The binder covers a patch on a PilZ domain-containing protein from Acidobacteriota where a helix lies beside strands and their connecting loops. The patch offers nonpolar side chains to pack against and backbone groups available for hydrogen bonds.

Target sequence: MPTSNCRLPISMADPAVQLQRLYLAGFEMQTFDRFPKCVGVVRDNCIALLVPTPDGLQMLGTPGWRMGEVMGVLVETEGRQVFQAKQEIIEATPERLENLRRFRDELTKLIRCESPSAPSH

Starting sequence of the 88-residue helical minibinder: NEDEKSIKKLIKIFEEAYKSGDLEKVMEKNREELEKIAQKSSSFLLIMILYLVAYEKSEKAFKRLLKMIKKGDNSPEALLKFAKEIRQ

In silico complex, binder last:
């Protein structure tokens, strides 16, 4: 049963509008040859993979750490947390984990099309 | 091929938006097609958002992007370089 208003009150669910908001908020964009349908967004060395869907941008997996042209995935090895990409490992220090948490929170907020100019009530 | 067809559609849609002066209306008129194109590759999504940003930025930025896309200078590297330049 289709409805004309299954979306939020503001015009969102458009991946282009969502990505525009991320760009304007200072996120850098990155592409991947191996994932031609994904766009990466980067800020403060954190990176997330986003894929456009009919319901808007969706995050693929969880955010990671930008390691050159790839994303290091947060994993636990030998009792400690690291970001790992291929042969490279970087320690997931408390500062890096806090940056990752902040990055995820803001990304989620912006993807949900929270208007930055909307009055607070 | 399919990629060229999609690029030509994007050019036509955003040229219409520029000439009409009503980007929102033209995008809404073409919403279904734009959504399909955006899902084909990240490059098309990048082109769309750069048009949106450039449209808000200045007529000069928008025309630069349009010229760039028309010439086929639309590689991911070129698009990301343009994104950096208009941000400053």
């Amino acid at each position: 049963m289709p409805t004309s208003n299954c979306r939020l009150p503001i015009s969102m669910a458009d991946p282009a509008v969502q990505l525009q908001r991320l760009y304007l908020a200072g996120f850098e964009m990155q592409t991947f040859d191996r994932f031609p349908k994904c766009v990466g967004v980067v800020r403060d060395n954190c990176i997330a993979l986003l894929v456009p869907t009919p319901d808007g941008l969706q995050m693929l997996g969880t955010p990671g750490w930008r390691m050159g042209e790839v994303m290091g995935v947060l994993v636990e090895t030998e009792g400690r947390q690291v970001f790992q990409a291929k042969q490279e490992i970087i320690e997931a220090t408390p500062e890096r984990l806090e940056n990752l948490r902040r990055f995820r929170d803001e990304l989620t907020k912006l993807i949900r099309c929270e208007s930055p100019s909307a009055p607070s009530h | 091929n399919e990629d060229e067809k999609s690029i030509k559609k994007l050019i036509k849609i955003f040229e219409e938006a520029y000439k009409s002066g009503d980007l929102e209306k033209v995008m809404e008129k073409n919403r279904e097609e734009l959504e399909k194109i955006a899902q084909k590759s990240s490059s098309f999504l990048l082109i769309m958002i750069l048009y949106l940003v450039a449209y808000e930025k200045s007529e000069k930025a928008f025309k630069r992007l349009l010229k760039m896309i028309k010439k086929g200078d639309n590689s991911p590297e070129a698009l990301l370089k343009f994104a950096k330049e208009i941000r400053q």

At the start, binder helix 3 lies across target Pro15, Ala16, Leu19, Gln20 and Tyr23 in the helix and Met29 and Val39 in the strands. Binder helix 2 reaches target Pro52, while helix 5 meets target Tyr23, Met29 and Thr31. All structures and binding effects described here are computed, and none has been measured. Each trial applies its swaps to the best design so far, called the working design.

## Trial 1: E35W/S42F

With E35W/S42F, the modelled interaction gets weaker. Binder Glu35 in helix 2 has no steady target contact, but Ser42 in helix 3 hydrogen-bonds to the target backbone at Pro36 and Cys38 and rests against Val39. The variant cannot be placed reliably. A phenyl ring may crowd that loop, though the swaps are not tested separately.

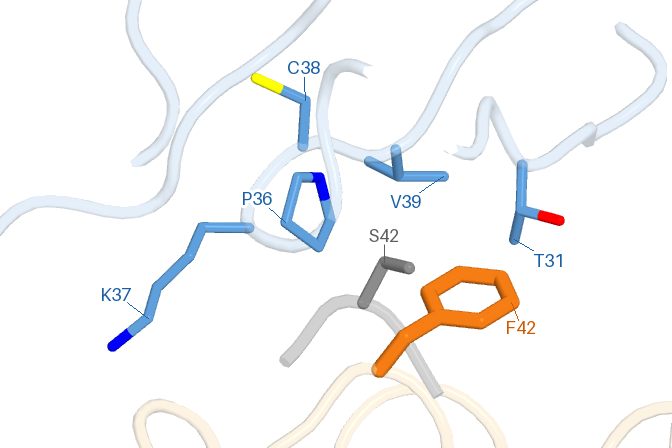
S42F near target Pro36, Cys38 and Val39, with the old side chain gray, the new one orange and target residues blue. Only one of the repeated predictions is pictured each time, with dashes for its possible hydrogen bonds; the text counts only contacts that most of the models share.

## Trial 2: Q39I/I86E

Q39I/I86E is computed to be strongly unfavorable. Binder Gln39 in helix 2 lies against target Pro52, and binder Ile86 in helix 5 grazes target Tyr23. The swaps bring branching to one site and charge to the other, but no dependable pose emerges to show which matters.

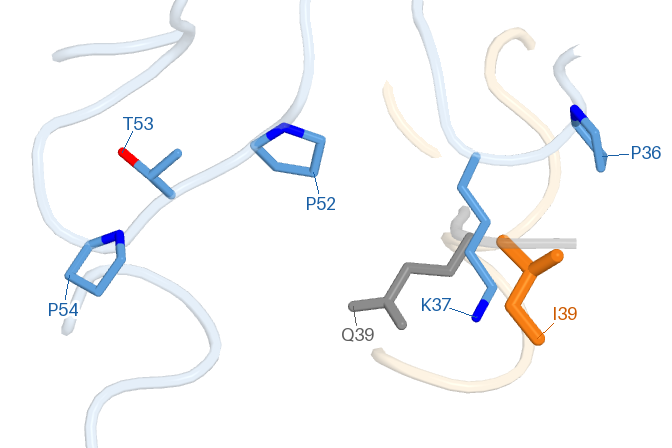
Q39I beside target Pro52, Thr53 and Pro54.

## Trial 3: S42R

S42R alone is predicted to be very harmful. The binder's small serine sits close enough to target Pro36 for their backbones to hydrogen-bond. Arginine is probably too large for that approach, although the variant's placement is uncertain.

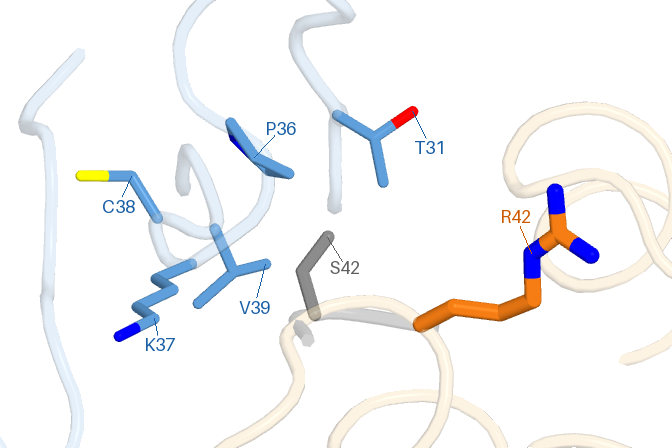
S42R laid onto the earlier pose, near target Pro36, Lys37 and Cys38.

## Trial 4: K40D/L45W

The modelled interaction gets much weaker with K40D/L45W. Binder Lys40 in helix 2 only brushes target Lys37, whereas binder Leu45 in helix 3 nestles against target Pro15, Ala16 and Leu19. Tryptophan may overfill this nonpolar site, but the pose is unresolved and the charge reversal could also contribute.

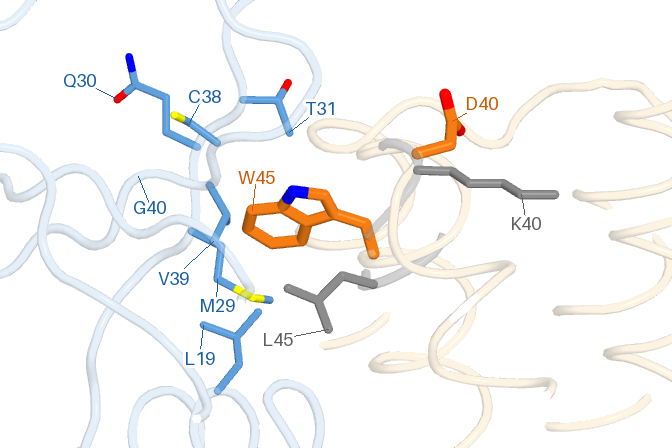
K40D/L45W laid onto the earlier pose, with target Leu19, Met29 and Val39.

## Trial 5: A83M

A83M is computed to be highly unfavorable. Binder Ala83 in helix 5 hydrogen-bonds through its backbone to target Tyr23. Such closeness plausibly leaves little room for methionine, though there is no trustworthy pose to confirm a clash.

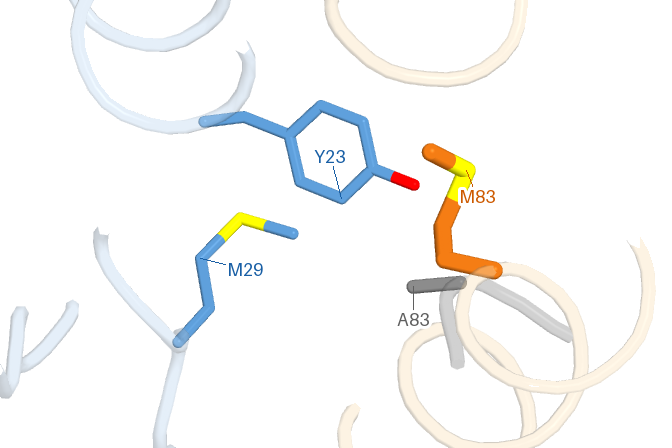
A83M laid onto the earlier pose, beside target Tyr23 and Met29.

## Trial 6: L52V

L52V makes the modelled interaction far weaker. Binder Leu52 in helix 3 reaches target Ala16 and Gln20, while the variant finds no clear placement. Valine is also nonpolar, but it is shorter and less suited to a helix, so either reach or helical stability may suffer.

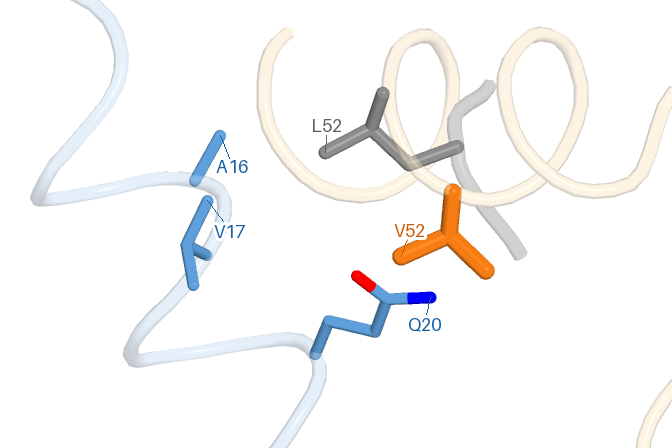
L52V facing target Ala16, Val17 and Gln20.

## Trial 7: R87V

R87V is predicted to be harmless, but offers no gain and is not kept. Binder Arg87 in helix 5 lies against target Tyr23 and hydrogen-bonds to the target backbone at Tyr23 and Phe27. Valine retains only the packing. The binder also adopts a different pose, which may compensate for the missing bonds.

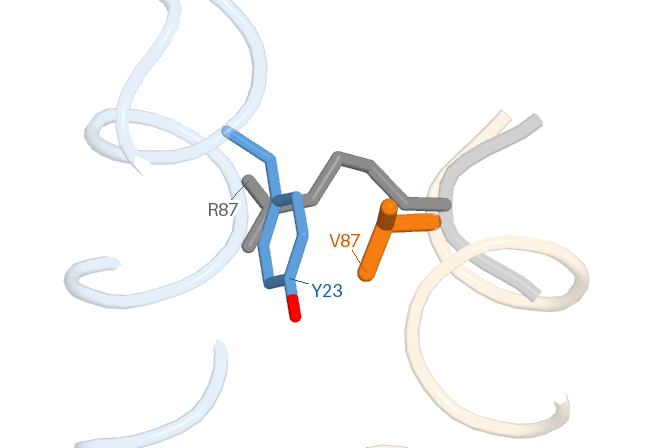
R87V beside target Tyr23, with the old binder laid onto the new pose.

## Trial 8: Q39E

Q39E is computed to be unfavorable. Glutamate has nearly the shape of binder Gln39, but would set a negative charge against the nonpolar ring of target Pro52. The cost of shielding that charge from water is a possible cause, with the variant's pose left in doubt.

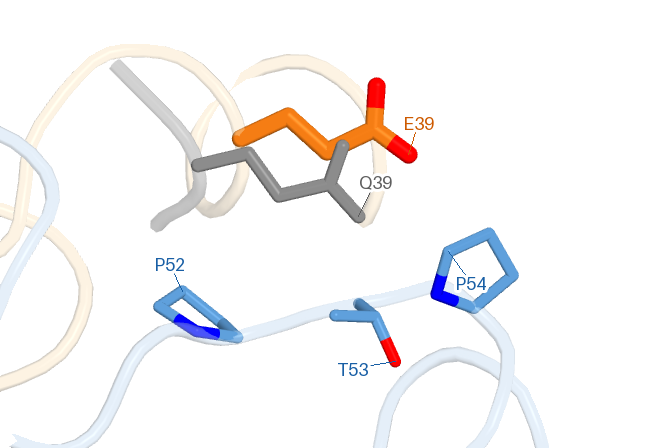
Q39E near target Pro52, Thr53 and Pro54.

## Trial 9: Q39M

With Q39M, the modelled interaction gets much stronger. Where binder Gln39 meets only target Pro52, methionine extends along target Pro52, Thr53 and Pro54. Its flexible, nonpolar chain seems well matched to the proline rings, covering them without burying a polar tip. This variant becomes the working design.

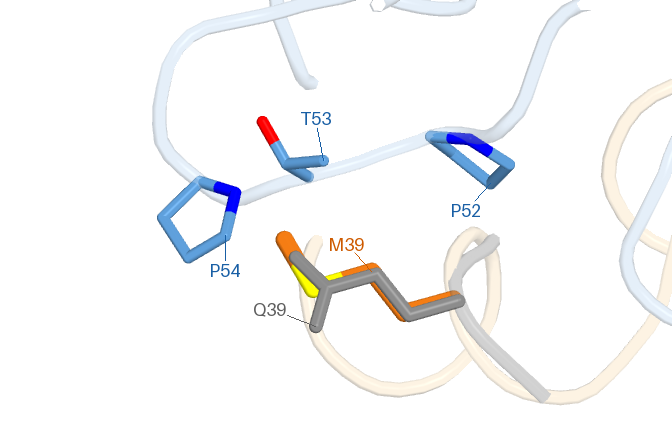
Q39M near target Pro52, Thr53 and Pro54.

## Trial 10: S6D/S42A

S6D/S42A is predicted to be helpful. Binder position 6 in helix 1 has no steady target contact before or after. Binder Ala42 gives up serine's side-chain hydrogen bond to target Pro36 but preserves the bond between their backbones. Binder Leu46 now meets target Val39 and binder Leu80 meets target Gln30, while a salt bridge from binder Arg87 to target Glu28 disappears.

Removing the hydroxyl may let the helix settle more snugly, although an effect of the aspartate cannot be excluded. Both swaps join Q39M in the working design.

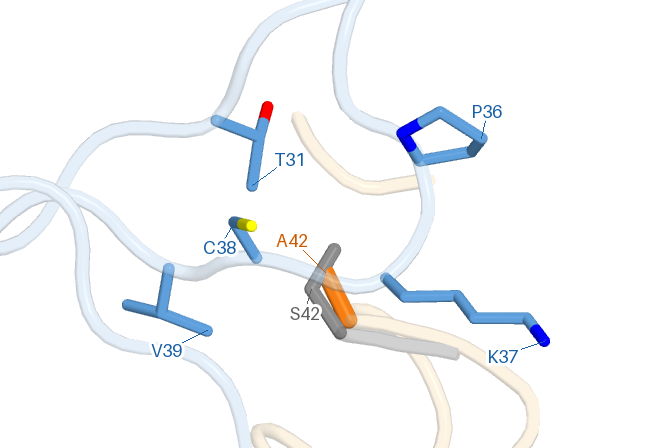
S42A beside target Pro36, Cys38 and Val39.

## Trial 11: V53N

V53N sharply weakens the modelled interaction. At binder position 53 in helix 3, both side chains touch target Tyr23, but a polar amide probably suits the aromatic ring less well than valine's methyl groups. Packing also rearranges nearby, with binder Leu52 leaving target Ala16 and binder Ile49 taking it up.

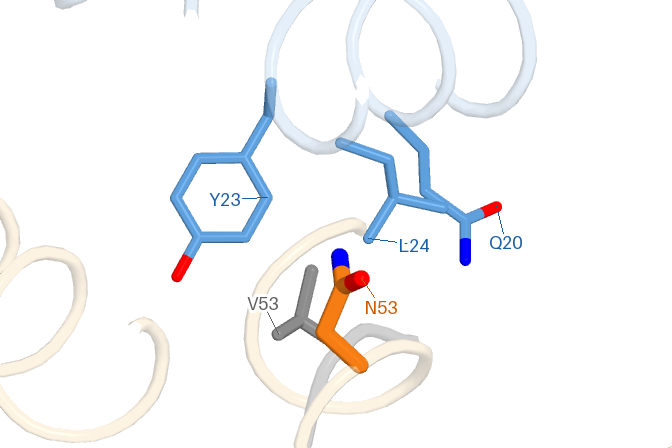
V53N with target Gln20, Tyr23 and Leu24.

## Trial 12: K40V/R87L

K40V/R87L is computed to be very unfavorable. Binder Lys40 only skims target Lys37, while leucine cannot reproduce the side-chain hydrogen bonds from binder Arg87 to target Tyr23 and Phe27. Yet R87V loses those bonds at no predicted cost, and without a reliable pose the contacts leave this result unexplained.

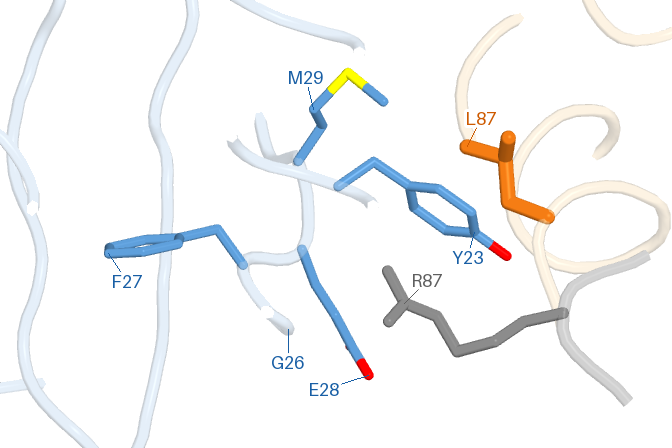
R87L near target Tyr23, Phe27 and Glu28.

## Trial 13: L52A/L80D

L52A/L80D is predicted to be severely harmful. Binder Leu52 covers target Ala16, Val17 and Gln20, whereas alanine meets target Leu8 in a shifted pose. In helix 5, binder Leu80 rests on target Met29 and Gln30, but aspartate hardly reaches the methionine. Both swaps remove nonpolar surface, so either could unseat the binder.

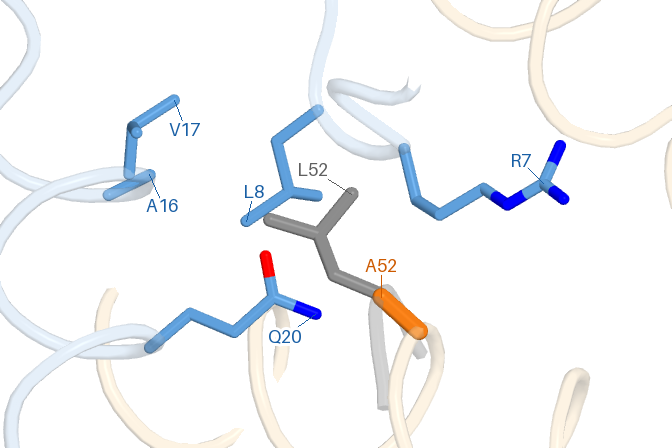
L52A with target Leu8, Ala16, Val17 and Gln20.

## Trial 14: A42V/L52E

Under A42V/L52E, the modelled interaction gets weaker. Binder Val42 touches target Lys37 and Cys38 but lacks alanine's backbone bond to target Pro36. Binder Glu52 trades leucine's packing for a hydrogen bond to target Gln20. Together, the new contacts apparently fail to repay the losses.

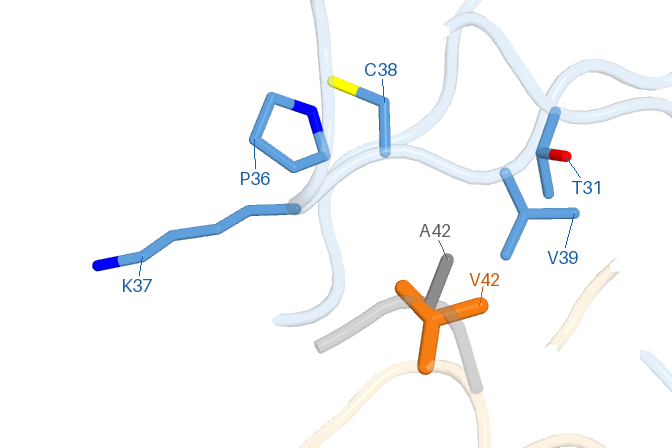
A42V beside target Pro36, Lys37 and Cys38.

## Trial 15: A42I/R87M

A42I/R87M is computed to be strongly unfavorable. Binder Ile42 presses on target Lys37, Cys38 and Val39, and binder Met87 on target Leu19, Gln20 and Tyr23, but both positions lose their hydrogen bonds. The pose shifts, drawing binder Leu45 off target Ala16 and Leu19. Local packing seems to come at the expense of the wider fit.

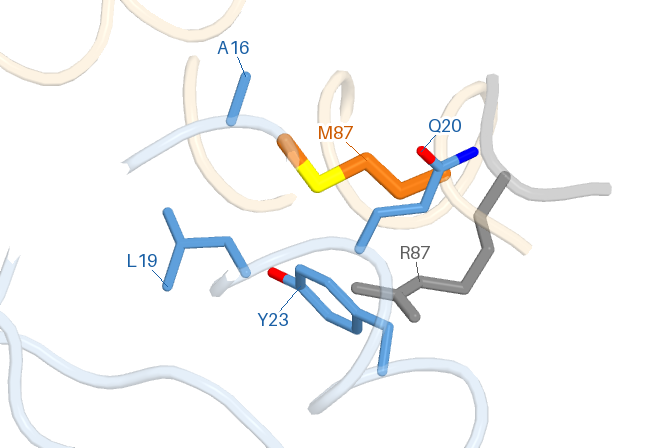
R87M near target Leu19, Gln20 and Tyr23, with the old binder laid onto the new pose.

## Trial 16: M39S

M39S leaves the modelled interaction much weaker. Binder Met39 spans target Pro52 through Pro54, while serine makes only glancing contact with target Lys37 and Pro52. This supports the inference that the site rewards both length and nonpolar character.

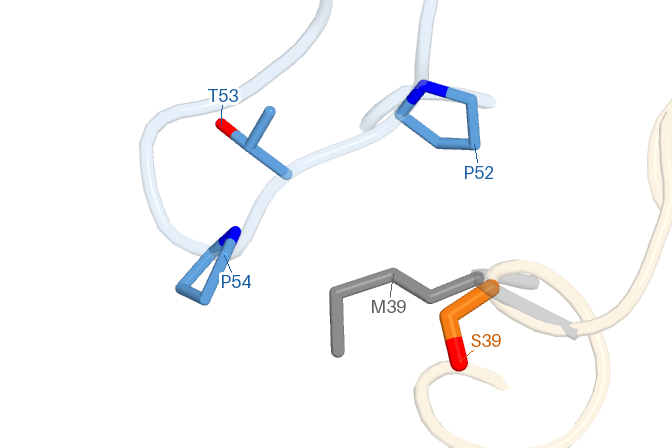
M39S beside target Pro52, Thr53 and Pro54.

## Trial 17: L45M

L45M is predicted to be very harmful. In the working design, binder Leu45 bridges target Pro15, Ala16 and Leu19 in the helix and Val39 and Pro52 in the strands. Methionine loses target Pro15 and Ala16 while retaining the rest, suggesting that leucine's forked tip fills this junction better than an unbranched chain.

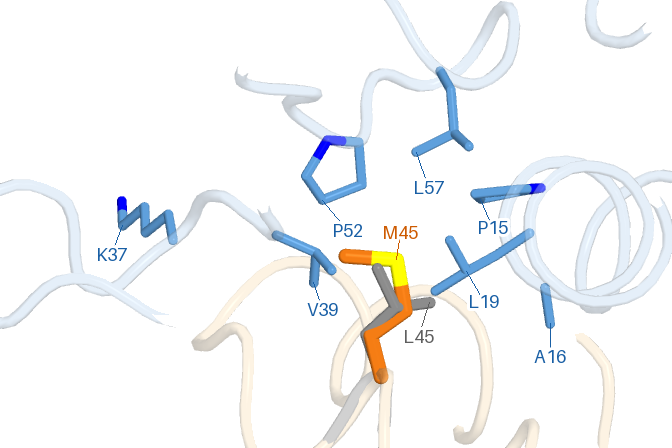
L45M among target Pro15, Ala16, Leu19, Val39 and Pro52.

## Trial 18: E28M/A42I

The modelled interaction gets far weaker with E28M/A42I. Binder position 28 in helix 2 makes no lasting target contact in either form. Binder Ile42 meets target Lys37, Cys38 and Pro52, but the backbone bond to target Pro36 is again absent. Bulk beside the loop is the likelier cause, though it is not isolated here.

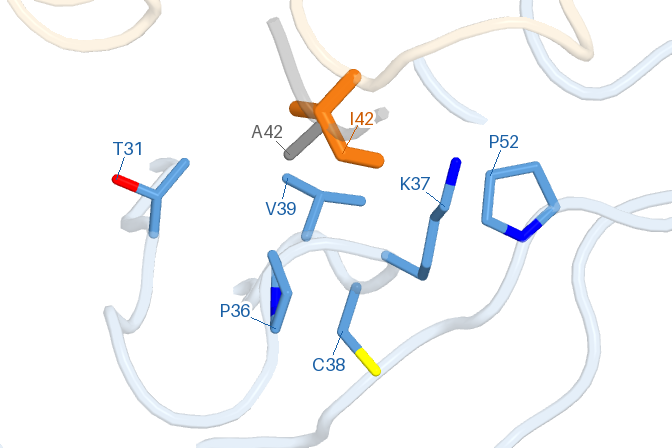
A42I with target Pro36, Lys37, Cys38 and Pro52.

## Trial 19: A42L/L80F

A42L/L80F is computed to be highly unfavorable. Binder Phe80 keeps leucine's contacts and adds target Thr31 and Val39. Binder Leu42, however, loses the bond to target Pro36 and only grazes Cys38 and Val39, while binder Leu45 parts from target Leu19. Either enlarged side chain might be propping the surfaces apart.

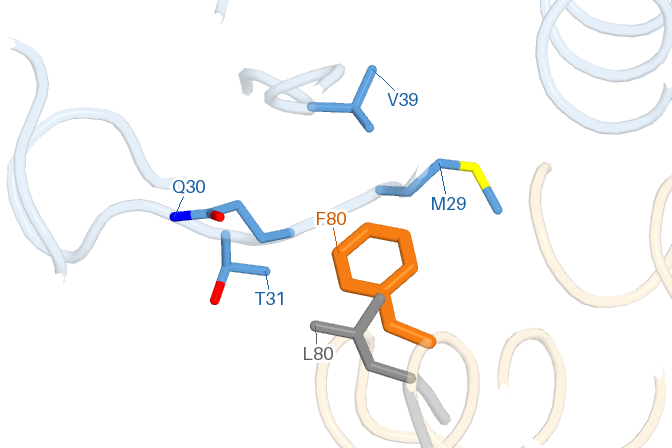
L80F against target Met29, Gln30, Thr31 and Val39.

## The final design and the target's preferences

The best design overall carries S6D/Q39M/S42A. Its modelled interaction is much stronger than that of the starting design, and its interface is predicted with confidence.

Final sequence: NEDEKDIKKLIKIFEEAYKSGDLEKVMEKNREELEKIAMKSASFLLIMILYLVAYEKSEKAFKRLLKMIKKGDNSPEALLKFAKEIRQ

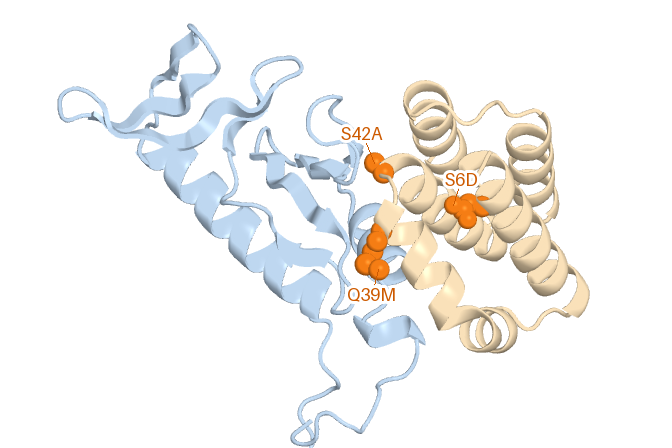
The final complex, with the target pale blue, the binder pale orange and side chains that differ from the start as orange spheres.

The predictions favor a closely fitted nonpolar face on binder helix 3. Leucine suits position 45, between the target's helix and strands, and position 52, against target Ala16, Val17 and Gln20. Valine suits position 53, against target Tyr23. Binder Leu46, Met48 and Ile49 complete this face, but are never varied.

The clearest predicted gain comes from a long, flexible, nonpolar side chain at binder position 39, where methionine covers target Pro52 through Pro54. Binder position 42 is best kept small, preserving the backbone bond to target Pro36. On binder helix 5, the predictions favor a small Ala83 and, on evidence from paired swaps only, Leu80. Binder Arg87 hydrogen-bonds to the target backbone, although valine is tolerated there in a different pose.

The predictions argue against bulk at binder positions 42 and 83, polar or charged groups at 39 and 53, and shorter side chains at 52. Even conservative nonpolar swaps at 45 and 52 are computed to be costly, so this surface appears to select for shape as well as hydrophobicity.